The target is ribosomal RNA large subunit methyltransferase H from Alphaproteobacteria.

Target sequence: MKITIGAIGRARGGPEAVLLENFKKRITAWPVRVREFELRRKVAADRISDLEGELLLSAVPDGAHVVVLDETGKLTTSAGLAKNMVDLQDQGYRNLVFLIGGANGHADAVRARANRITAFGRNTWPHLLMRALLVEQIYRAQQIIARHPYHRP

Starting binder sequence: QSKLGVSKKSLKELLKKYVKFYDELIEKYKNSDDEEDKEALEELDESKEEIKRFLRENGLSDIVEEVFN

Predicted structure:
């Protein structure tokens, strides 16, 4: 199963990007890639979310399982994420995509595509830190699964 | 209690690594006279202050004091 993280905004090599890469290189159970998107031109404020949503959806292969990260979603734990990833592999999903929106939130089209809308709490995380946290949680899910080998495919 | 979906211990460990990498980047750029490096230093400081503000707003000022000082 391949993992893609689609995110709005560029990390520009800051500490969050270094932190993300540090955890990403330790994930061996799944290929993980991060794709960054940003609007290249000024747009009307009421169009930002829709256009950012189009960029995010461009990262979604056909038949992918899509998890949208949003504070209104279902709360999750590290153990819950690990279980979900095992279940998706057992169901035969080839692609798992996490989508992280910008400051204006997610478009309706992104929410409509989501197989799951998930939260790491009822708060708006700094968006660059959120990506590093997600990659750390994927690494932690790998470690949880490794402690229970009978759940490995 | 915290509104966060991740454990306080896990978040603290993540942020200790963040500060380590932040300090390494500051050291790398602090003596540069390159205009792009000076802009990068300003962006690093702004990003760190945003994280500290977020932690305080979410009842985690103890993490700010332990990790960022």
């Amino acid at each position: 199963m391949k993992i893609t993280i689609g995110a709005i905004g560029r990390a520009r090599g800051g500490p969050e990007a270094v932190l993300l890469e540090n955890f990403k290189k330790r994930i061996t159970a799944w290929p993980v890639r991060v794709r960054e998107f940003e609007l290249r031109r000024k747009v009307a404020a009421d169009r930002i979310s829709d256009l950012e949503g189009e960029l995010l959806l461009s990262a979604v292969p056909d038949g992918a399982h899509v998890v949208v990260l949003d504070e209104t979603g279902k709360l999750t734990t590290s153990a819950g994420l690990a279980k979900n990833m095992v279940d998706l592999q057992d169901q035969g999903y080839r692609n798992l995509v996490f989508l992280i929106g910008g400051a204006n939130g997610h478009a309706d089209a992104v929410r409509a595509r989501a197989n799951r809308i998930t939260a790491f709490g009822r708060n708006t995380w700094p968006h660059l830190l959120m990506r590093a946290l997600l990659v750390e949680q994927i690494y932690r899910a790998q470690q949880i699964i490794a402690r229970h080998p009978y759940h490995r495919p | 209690q915290s509104k966060l979906g991740v454990s306080k211990k896990s978040l603290k460990e993540l942020l200790k690594k963040y500060v380590k990498f932040y300090d390494e980047l500051i050291e790398k750029y602090k003596n540069s006279d390159d205009e792009e490096d000076k802009e990068a230093l300003e962006e690093l400081d702004e990003s760190k202050e945003e994280i500290k503000r977020f932690l305080r707003e979410n009842g985690l000022s103890d993490i700010v004091e332990e990790v960022f000082n």

All structures and binding outcomes here are predictions, with no measured affinities behind them.

Q: The first variant has alanine in place of the binder's Gly5, alanine in place of Phe21 and phenylalanine in place of Tyr22. Gly5, in the N-terminal loop, shares a backbone hydrogen bond with target Phe120. In the first helix, Phe21 contacts target Val18, Leu19 and Asn22, and Tyr22 contacts target Pro15. How does it fare?

A: It is less likely to bind, by the model, so the starting sequence remains the working design. No reliable pose emerges to show which substitution is responsible.

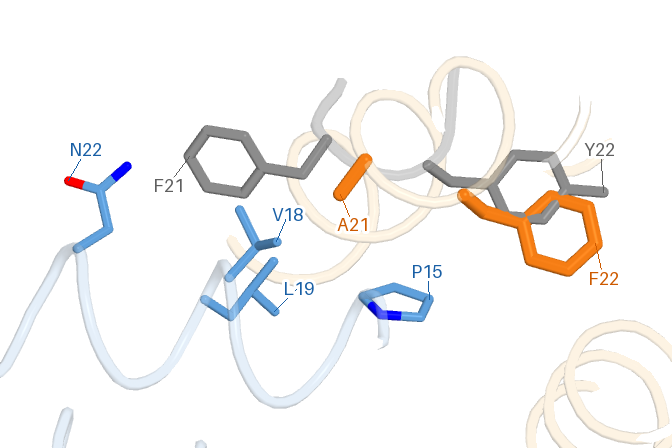
Alanine in place of Phe21 and phenylalanine in place of Tyr22 near target Pro15, Val18, Leu19 and Asn22, with old side chains gray, new ones orange and target residues blue. In every panel, a dashed line is a polar contact in that particular model; the text counts only contacts that most of the models share.

Q: What about alanine in place of Gly5 with isoleucine in place of Val6, a loop residue resting on target Phe120, Trp125 and Leu133?

A: Predicted affinity increases greatly, and this becomes the working design. Ala5 keeps the backbone bond and packs against target Leu75, Thr76 and Phe120, while Ile6 trades Trp125 for Gln137. Binder Glu13 gains a salt bridge to target Arg140. The added nonpolar bulk probably seats the loop better, though neither substitution can be credited alone.

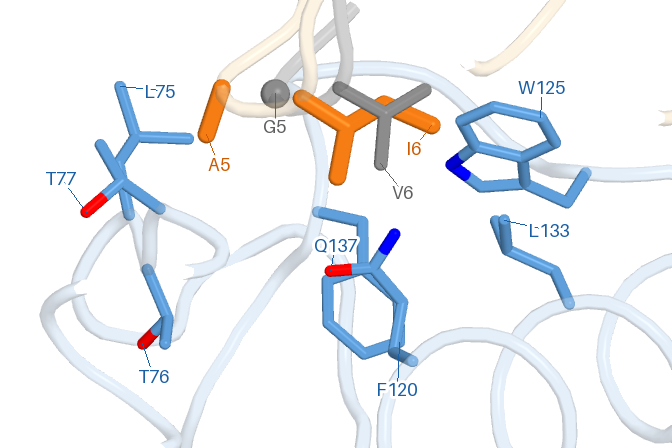
Alanine in place of Gly5 and isoleucine in place of Val6, near target Leu75, Thr76, Phe120, Leu133 and Gln137.

Q: In the first helix, Leu11 touches target Trp125, and Lys17 lies against target Leu19 and Phe23, near the like-charged Arg26. What follows from isoleucine in place of Leu11 and valine in place of Lys17?

A: The pair is computed to be unfavorable. Ile11 still meets Trp125, but Val17 keeps only Leu19. Both new residues are beta-branched and may suit a helix less well.

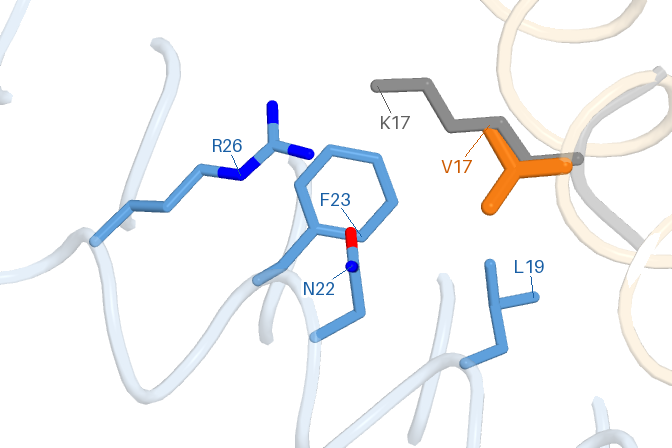
Valine in place of Lys17, near target Leu19, Phe23 and Arg26.

Q: Consider arginine in place of Lys17 with phenylalanine in place of Leu25, which covers target Gly14 and Pro15 from the first helix. What happens?

A: Predicted affinity decreases sharply. Arg17 remains near Arg26, and Phe25 extends to target Gly13 and Val18, but binder Lys3 loses its backbone bond to target Arg122 and the Glu13 salt bridge breaks. The bulkier residues may shift the whole binder.

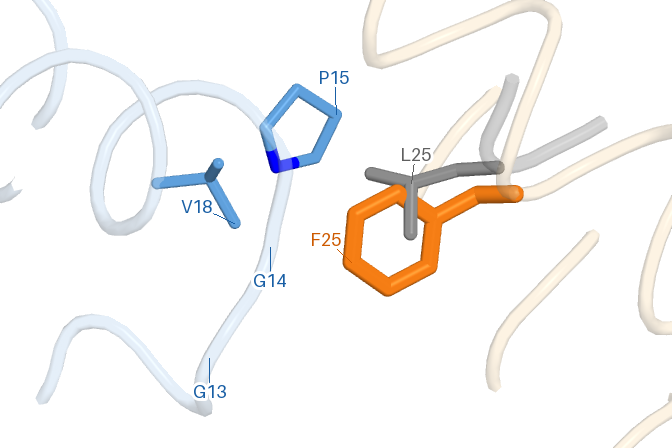
Phenylalanine in place of Leu25, near target Gly13, Gly14, Pro15 and Val18.

Q: Glu43, in the binder's second helix, forms a salt bridge with target Arg12. What does tyrosine in place of Glu43 do?

A: The variant is less likely to bind, by the model. Tyr43 only grazes target Ala11 and Leu128, and the bonds from Lys3 and Glu13 also disappear. A neutral ring seems a poor exchange for the charge pairing.

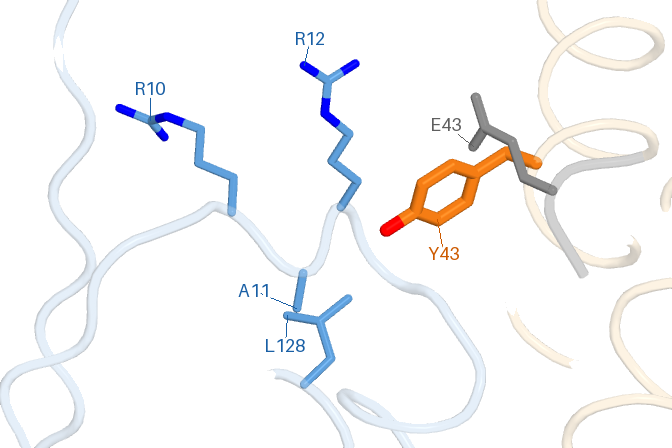
Tyrosine in place of Glu43, near target Ala11, Arg12 and Leu128.

Q: Ala5 and Ile6 flank target Phe120, and Ile51, in the second helix, contacts target Pro126 and Leu129. How do threonine in place of Ala5, tyrosine in place of Ile6 and tyrosine in place of Ile51 fare?

A: They are computed to be strongly unfavorable, and the pose is uncertain. Enlarging all these side chains may overcrowd the interface.

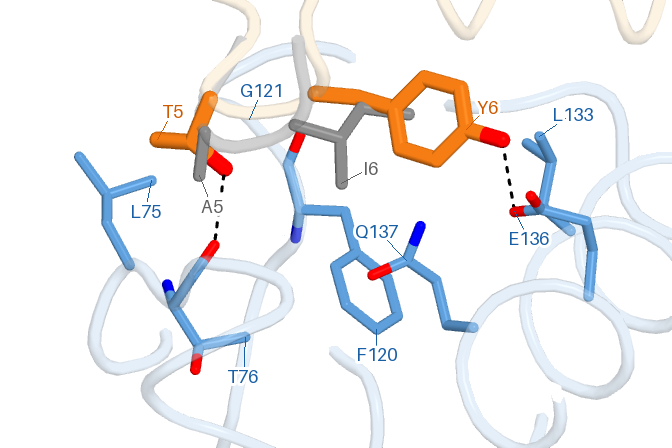
Threonine in place of Ala5 and tyrosine in place of Ile6, near target Leu75, Phe120, Leu133 and Gln137.

Q: Ser10, in the first helix, hydrogen-bonds to target Arg140 in the starting complex. What comes of tryptophan in place of Ser10, glutamate in place of Leu25 (beside target Pro15) and aspartate in place of Ile51 (beside target Leu129)?

A: Predicted affinity decreases steeply, with no dependable pose. Acidic groups facing nonpolar surfaces are a plausible cause, as is the tryptophan's bulk.

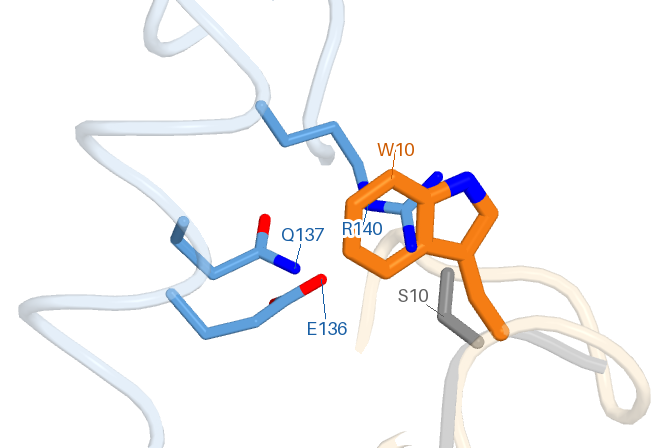
Tryptophan in place of Ser10, overlaid on the earlier pose near target Glu136, Gln137 and Arg140.

Q: Binder Phe21 now touches target Pro15, Val18, Leu19 and Asn22. What does alanine in place of Phe21 do alone?

A: Predicted affinity increases, and the substitution joins the working design. Ala21 contacts only Pro15 and Val18, so a small side chain may let the helix settle more comfortably. Its presence in the first variant was thus a poor guide to its effect here.

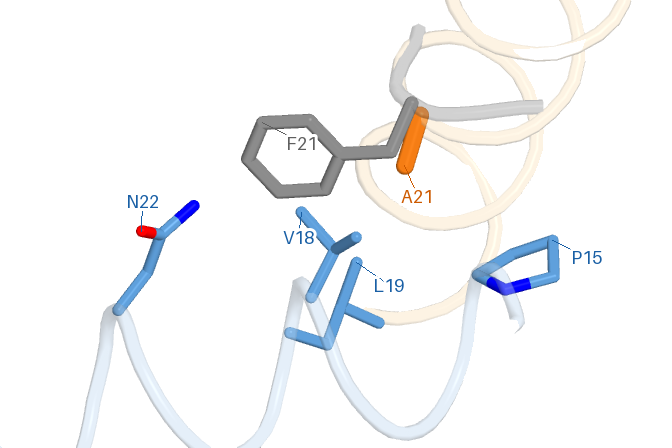
Alanine in place of Phe21, near target Pro15, Val18, Leu19 and Asn22.

Q: Binder Tyr22 and Leu25 both rest on target Pro15. What about isoleucine in place of Tyr22 and arginine in place of Leu25?

A: The variant is far less likely to bind, by the model. Both still touch Pro15, and Arg25 bonds to the backbone of target Gly13. However, binder Leu15 leaves target Leu129 and binder Ser47 loses its bond to target Glu16, suggesting that the helices shift.

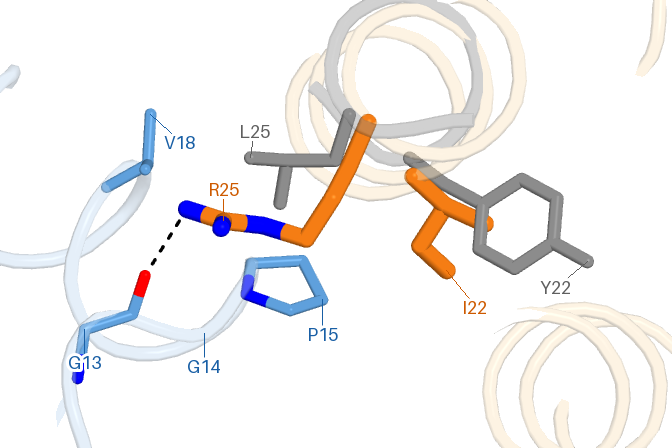
Isoleucine in place of Tyr22 and arginine in place of Leu25, near target Gly13, Gly14 and Pro15.

Q: Lys17 contacts target Leu19 and Phe23. In the second helix, Leu44 meets target Pro15, and Phe54 spans target Asn123 through Pro126. How do glutamine in place of Lys17, isoleucine in place of Leu44 and methionine in place of Phe54 fare?

A: The combination is computed to be favorable and enters the working design. Gln17 keeps Leu19, Ile44 keeps Pro15, and Met54 retains Asn123, Trp125 and Pro126. Less positive charge near target Arg26 or methionine's flexibility might help, but the contacts offer no clear explanation.

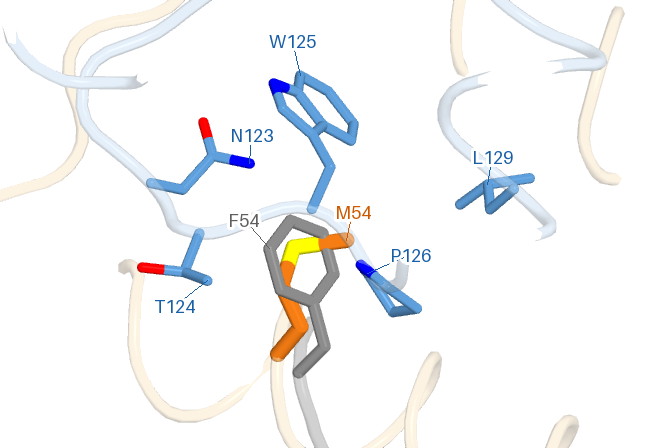
Methionine in place of Phe54, near target Asn123, Thr124, Trp125 and Pro126.

Q: Binder Ala5 packs against target Leu75, Thr76 and Phe120, and Leu11 against target Trp125. What follows from glycine in place of Ala5 and arginine in place of Leu11?

A: Predicted affinity decreases greatly. Arg11 hydrogen-bonds to target Phe120 and Asn123, but Gly5 only brushes the surface, and binder Lys3 and Leu4 lose their hold. The new bonds apparently cannot offset a loosened loop.

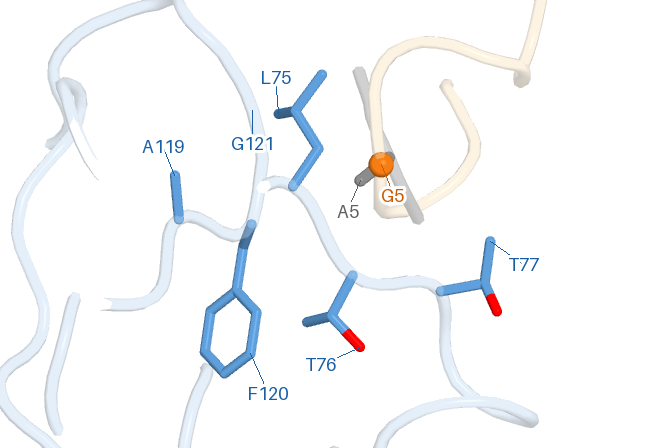
Glycine in place of Ala5, near target Leu75, Thr76, Thr77 and Phe120.

Q: What about proline in place of Ala5, whose backbone bonds to target Phe120, with alanine in place of Glu50, a second-helix residue touching target Pro126?

A: This is computed to be highly unfavorable. Pro5 moves toward target Thr77 and Ser78, the loop's backbone bonds to Phe120 and Arg122 vanish, and Ala50 scarcely reaches Pro126. Proline, lacking an amide hydrogen, probably disrupts the backbone pairing.

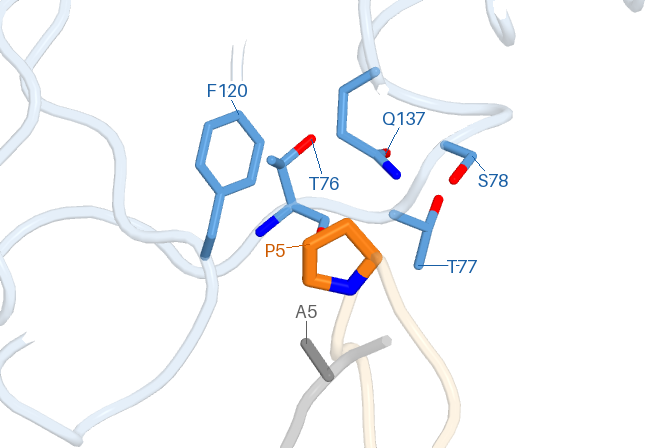
Proline in place of Ala5 near target Thr77, Ser78 and Phe120, with the old binder overlaid on the new pose.

Q: Ser47, in the second helix, hydrogen-bonds to target Glu16. What does arginine in place of Ser47 do?

A: Predicted affinity is essentially unchanged, so serine stays. Arg47 forms a salt bridge with Glu16 and touches target Leu128, gains perhaps offset by the cost of ordering a long side chain.

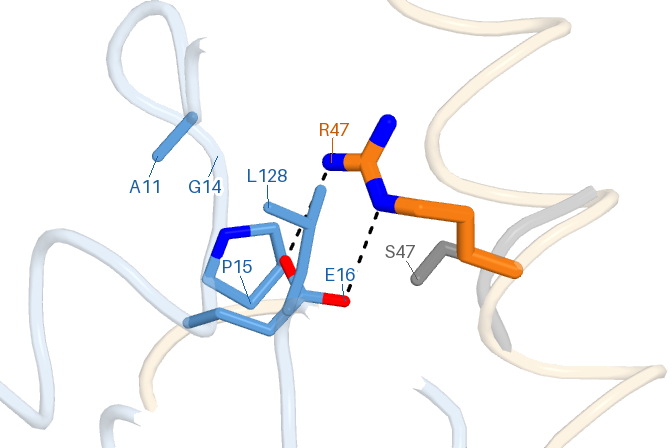
Arginine in place of Ser47, near target Glu16 and Leu128.

Q: In the first helix, Leu15 contacts target Leu129, and Tyr18 contacts target Pro15 and Glu16. Glu43 pairs with target Arg12. How do alanine in place of Leu15, tryptophan in place of Tyr18 and phenylalanine in place of Glu43 fare?

A: The model makes binding much less likely. Trp18 adds a hydrogen bond to Glu16 and reaches target Leu19, but Ala15 has no stable contact, and Phe43 trades the salt bridge for target Leu128. Those losses probably outweigh the gains.

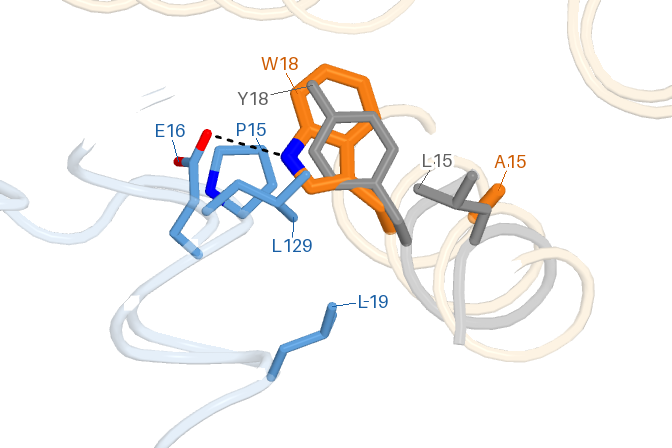
Alanine in place of Leu15 and tryptophan in place of Tyr18, near target Pro15, Glu16, Leu19 and Leu129.

Q: Lys3, in the loop, bonds through its backbone to target Arg122, and Asn58, in the second helix, touches target Asn123. What comes of alanine in place of Lys3 and serine in place of Asn58?

A: The pair is computed to be about neutral and is not kept. Ala3 preserves the backbone bond, while Ser58 hardly meets Asn123. Neither original side chain appears essential.

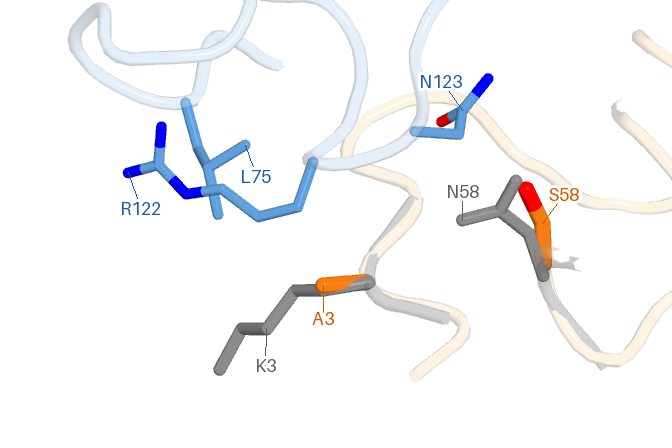
Alanine in place of Lys3 and serine in place of Asn58, near target Arg122 and Asn123.

Q: Leu14, in the first helix, sits among target Leu19, Phe23, Leu133 and Glu136. What happens with asparagine in place of Leu14?

A: Predicted affinity decreases sharply, and no reliable pose is found. A polar amide in this largely hydrophobic site probably removes a central anchor.

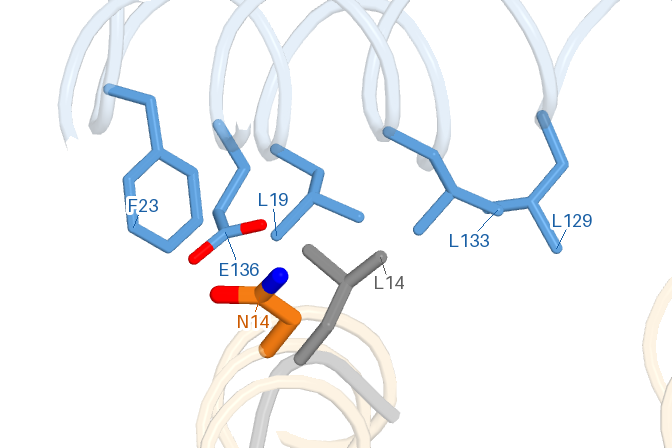
Asparagine in place of Leu14, near target Leu19, Phe23, Leu133 and Glu136.

Q: Binder Leu25 covers target Gly14 and Pro15, and Ile51 meets target Pro126 and Leu129. What about methionine in place of Leu25 and arginine in place of Ile51?

A: The variant is far less likely to bind, by the model. Met25 keeps the same partners, and Arg51 pairs with target Glu16, but both Arg51 and binder Leu15 are out of contact with Leu129. Losing that hydrophobic packing is a likely cost.

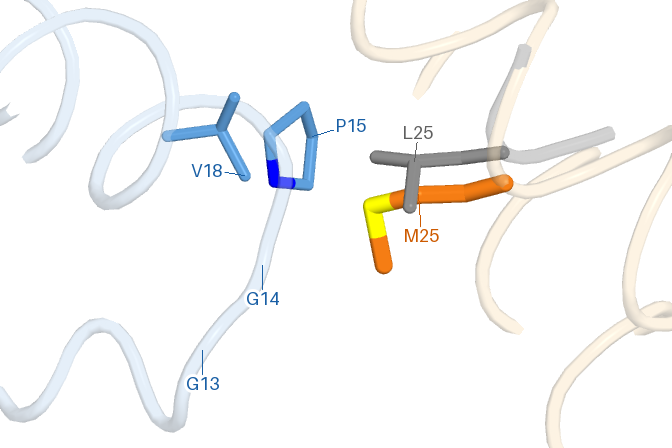
Methionine in place of Leu25, near target Gly14 and Pro15.

Q: Binder Lys3 both packs against target Arg122 and bonds to its backbone. What does tyrosine in place of Lys3 do?

A: Predicted affinity holds about level, and lysine stays. Tyr3 loses the packing but keeps the bond, again suggesting that the backbone matters most here.

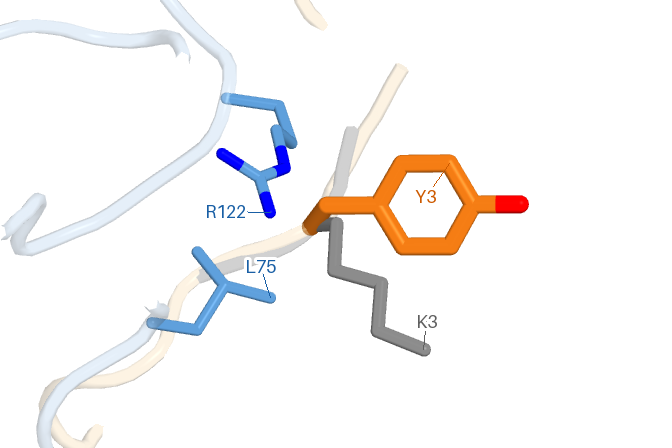
Tyrosine in place of Lys3, near target Leu75 and Arg122.

The best design overall carries Ala5, Ile6, Gln17, Ala21, Ile44 and Met54. Its modelled interface is confident, and its predicted affinity is far above that of the start.

Final binder sequence: QSKLAISKKSLKELLKQYVKAYDELIEKYKNSDDEEDKEALEEIDESKEEIKRMLRENGLSDIVEEVFN

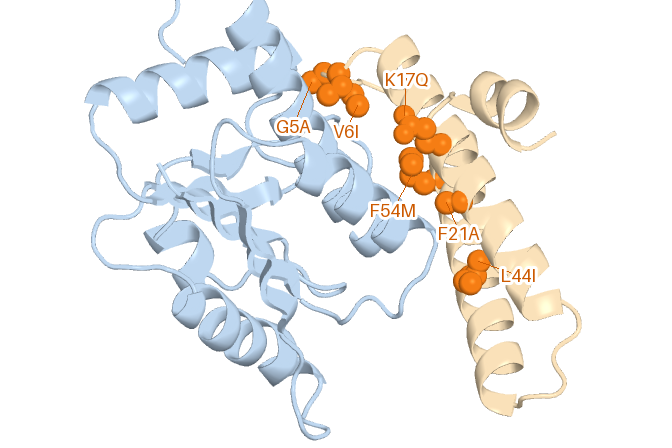
The final complex, with the target pale blue, the binder pale orange and side chains that differ from the start as orange spheres.

Against this target, the predictions favor a binder loop that pairs its backbone with target Phe120 and Arg122, with alanine at position 5 and isoleucine at 6. They favor leucine at binder position 14, against target Leu19, Phe23 and Leu133, a small residue at 21, and glutamate at 43, facing target Arg12. Evidence from combined substitutions also supports aliphatic side chains at binder positions 15 and 51, against target Leu129, leucine at 11 and 25, and the grouping of Gln17, Ile44 and Met54. Binder positions 3, 47 and 58 tolerate the changes tried. The predictions argue against proline in the paired loop, polar or charged groups at the hydrophobic anchors, and extra contacts gained at the expense of the loop's backbone bonds.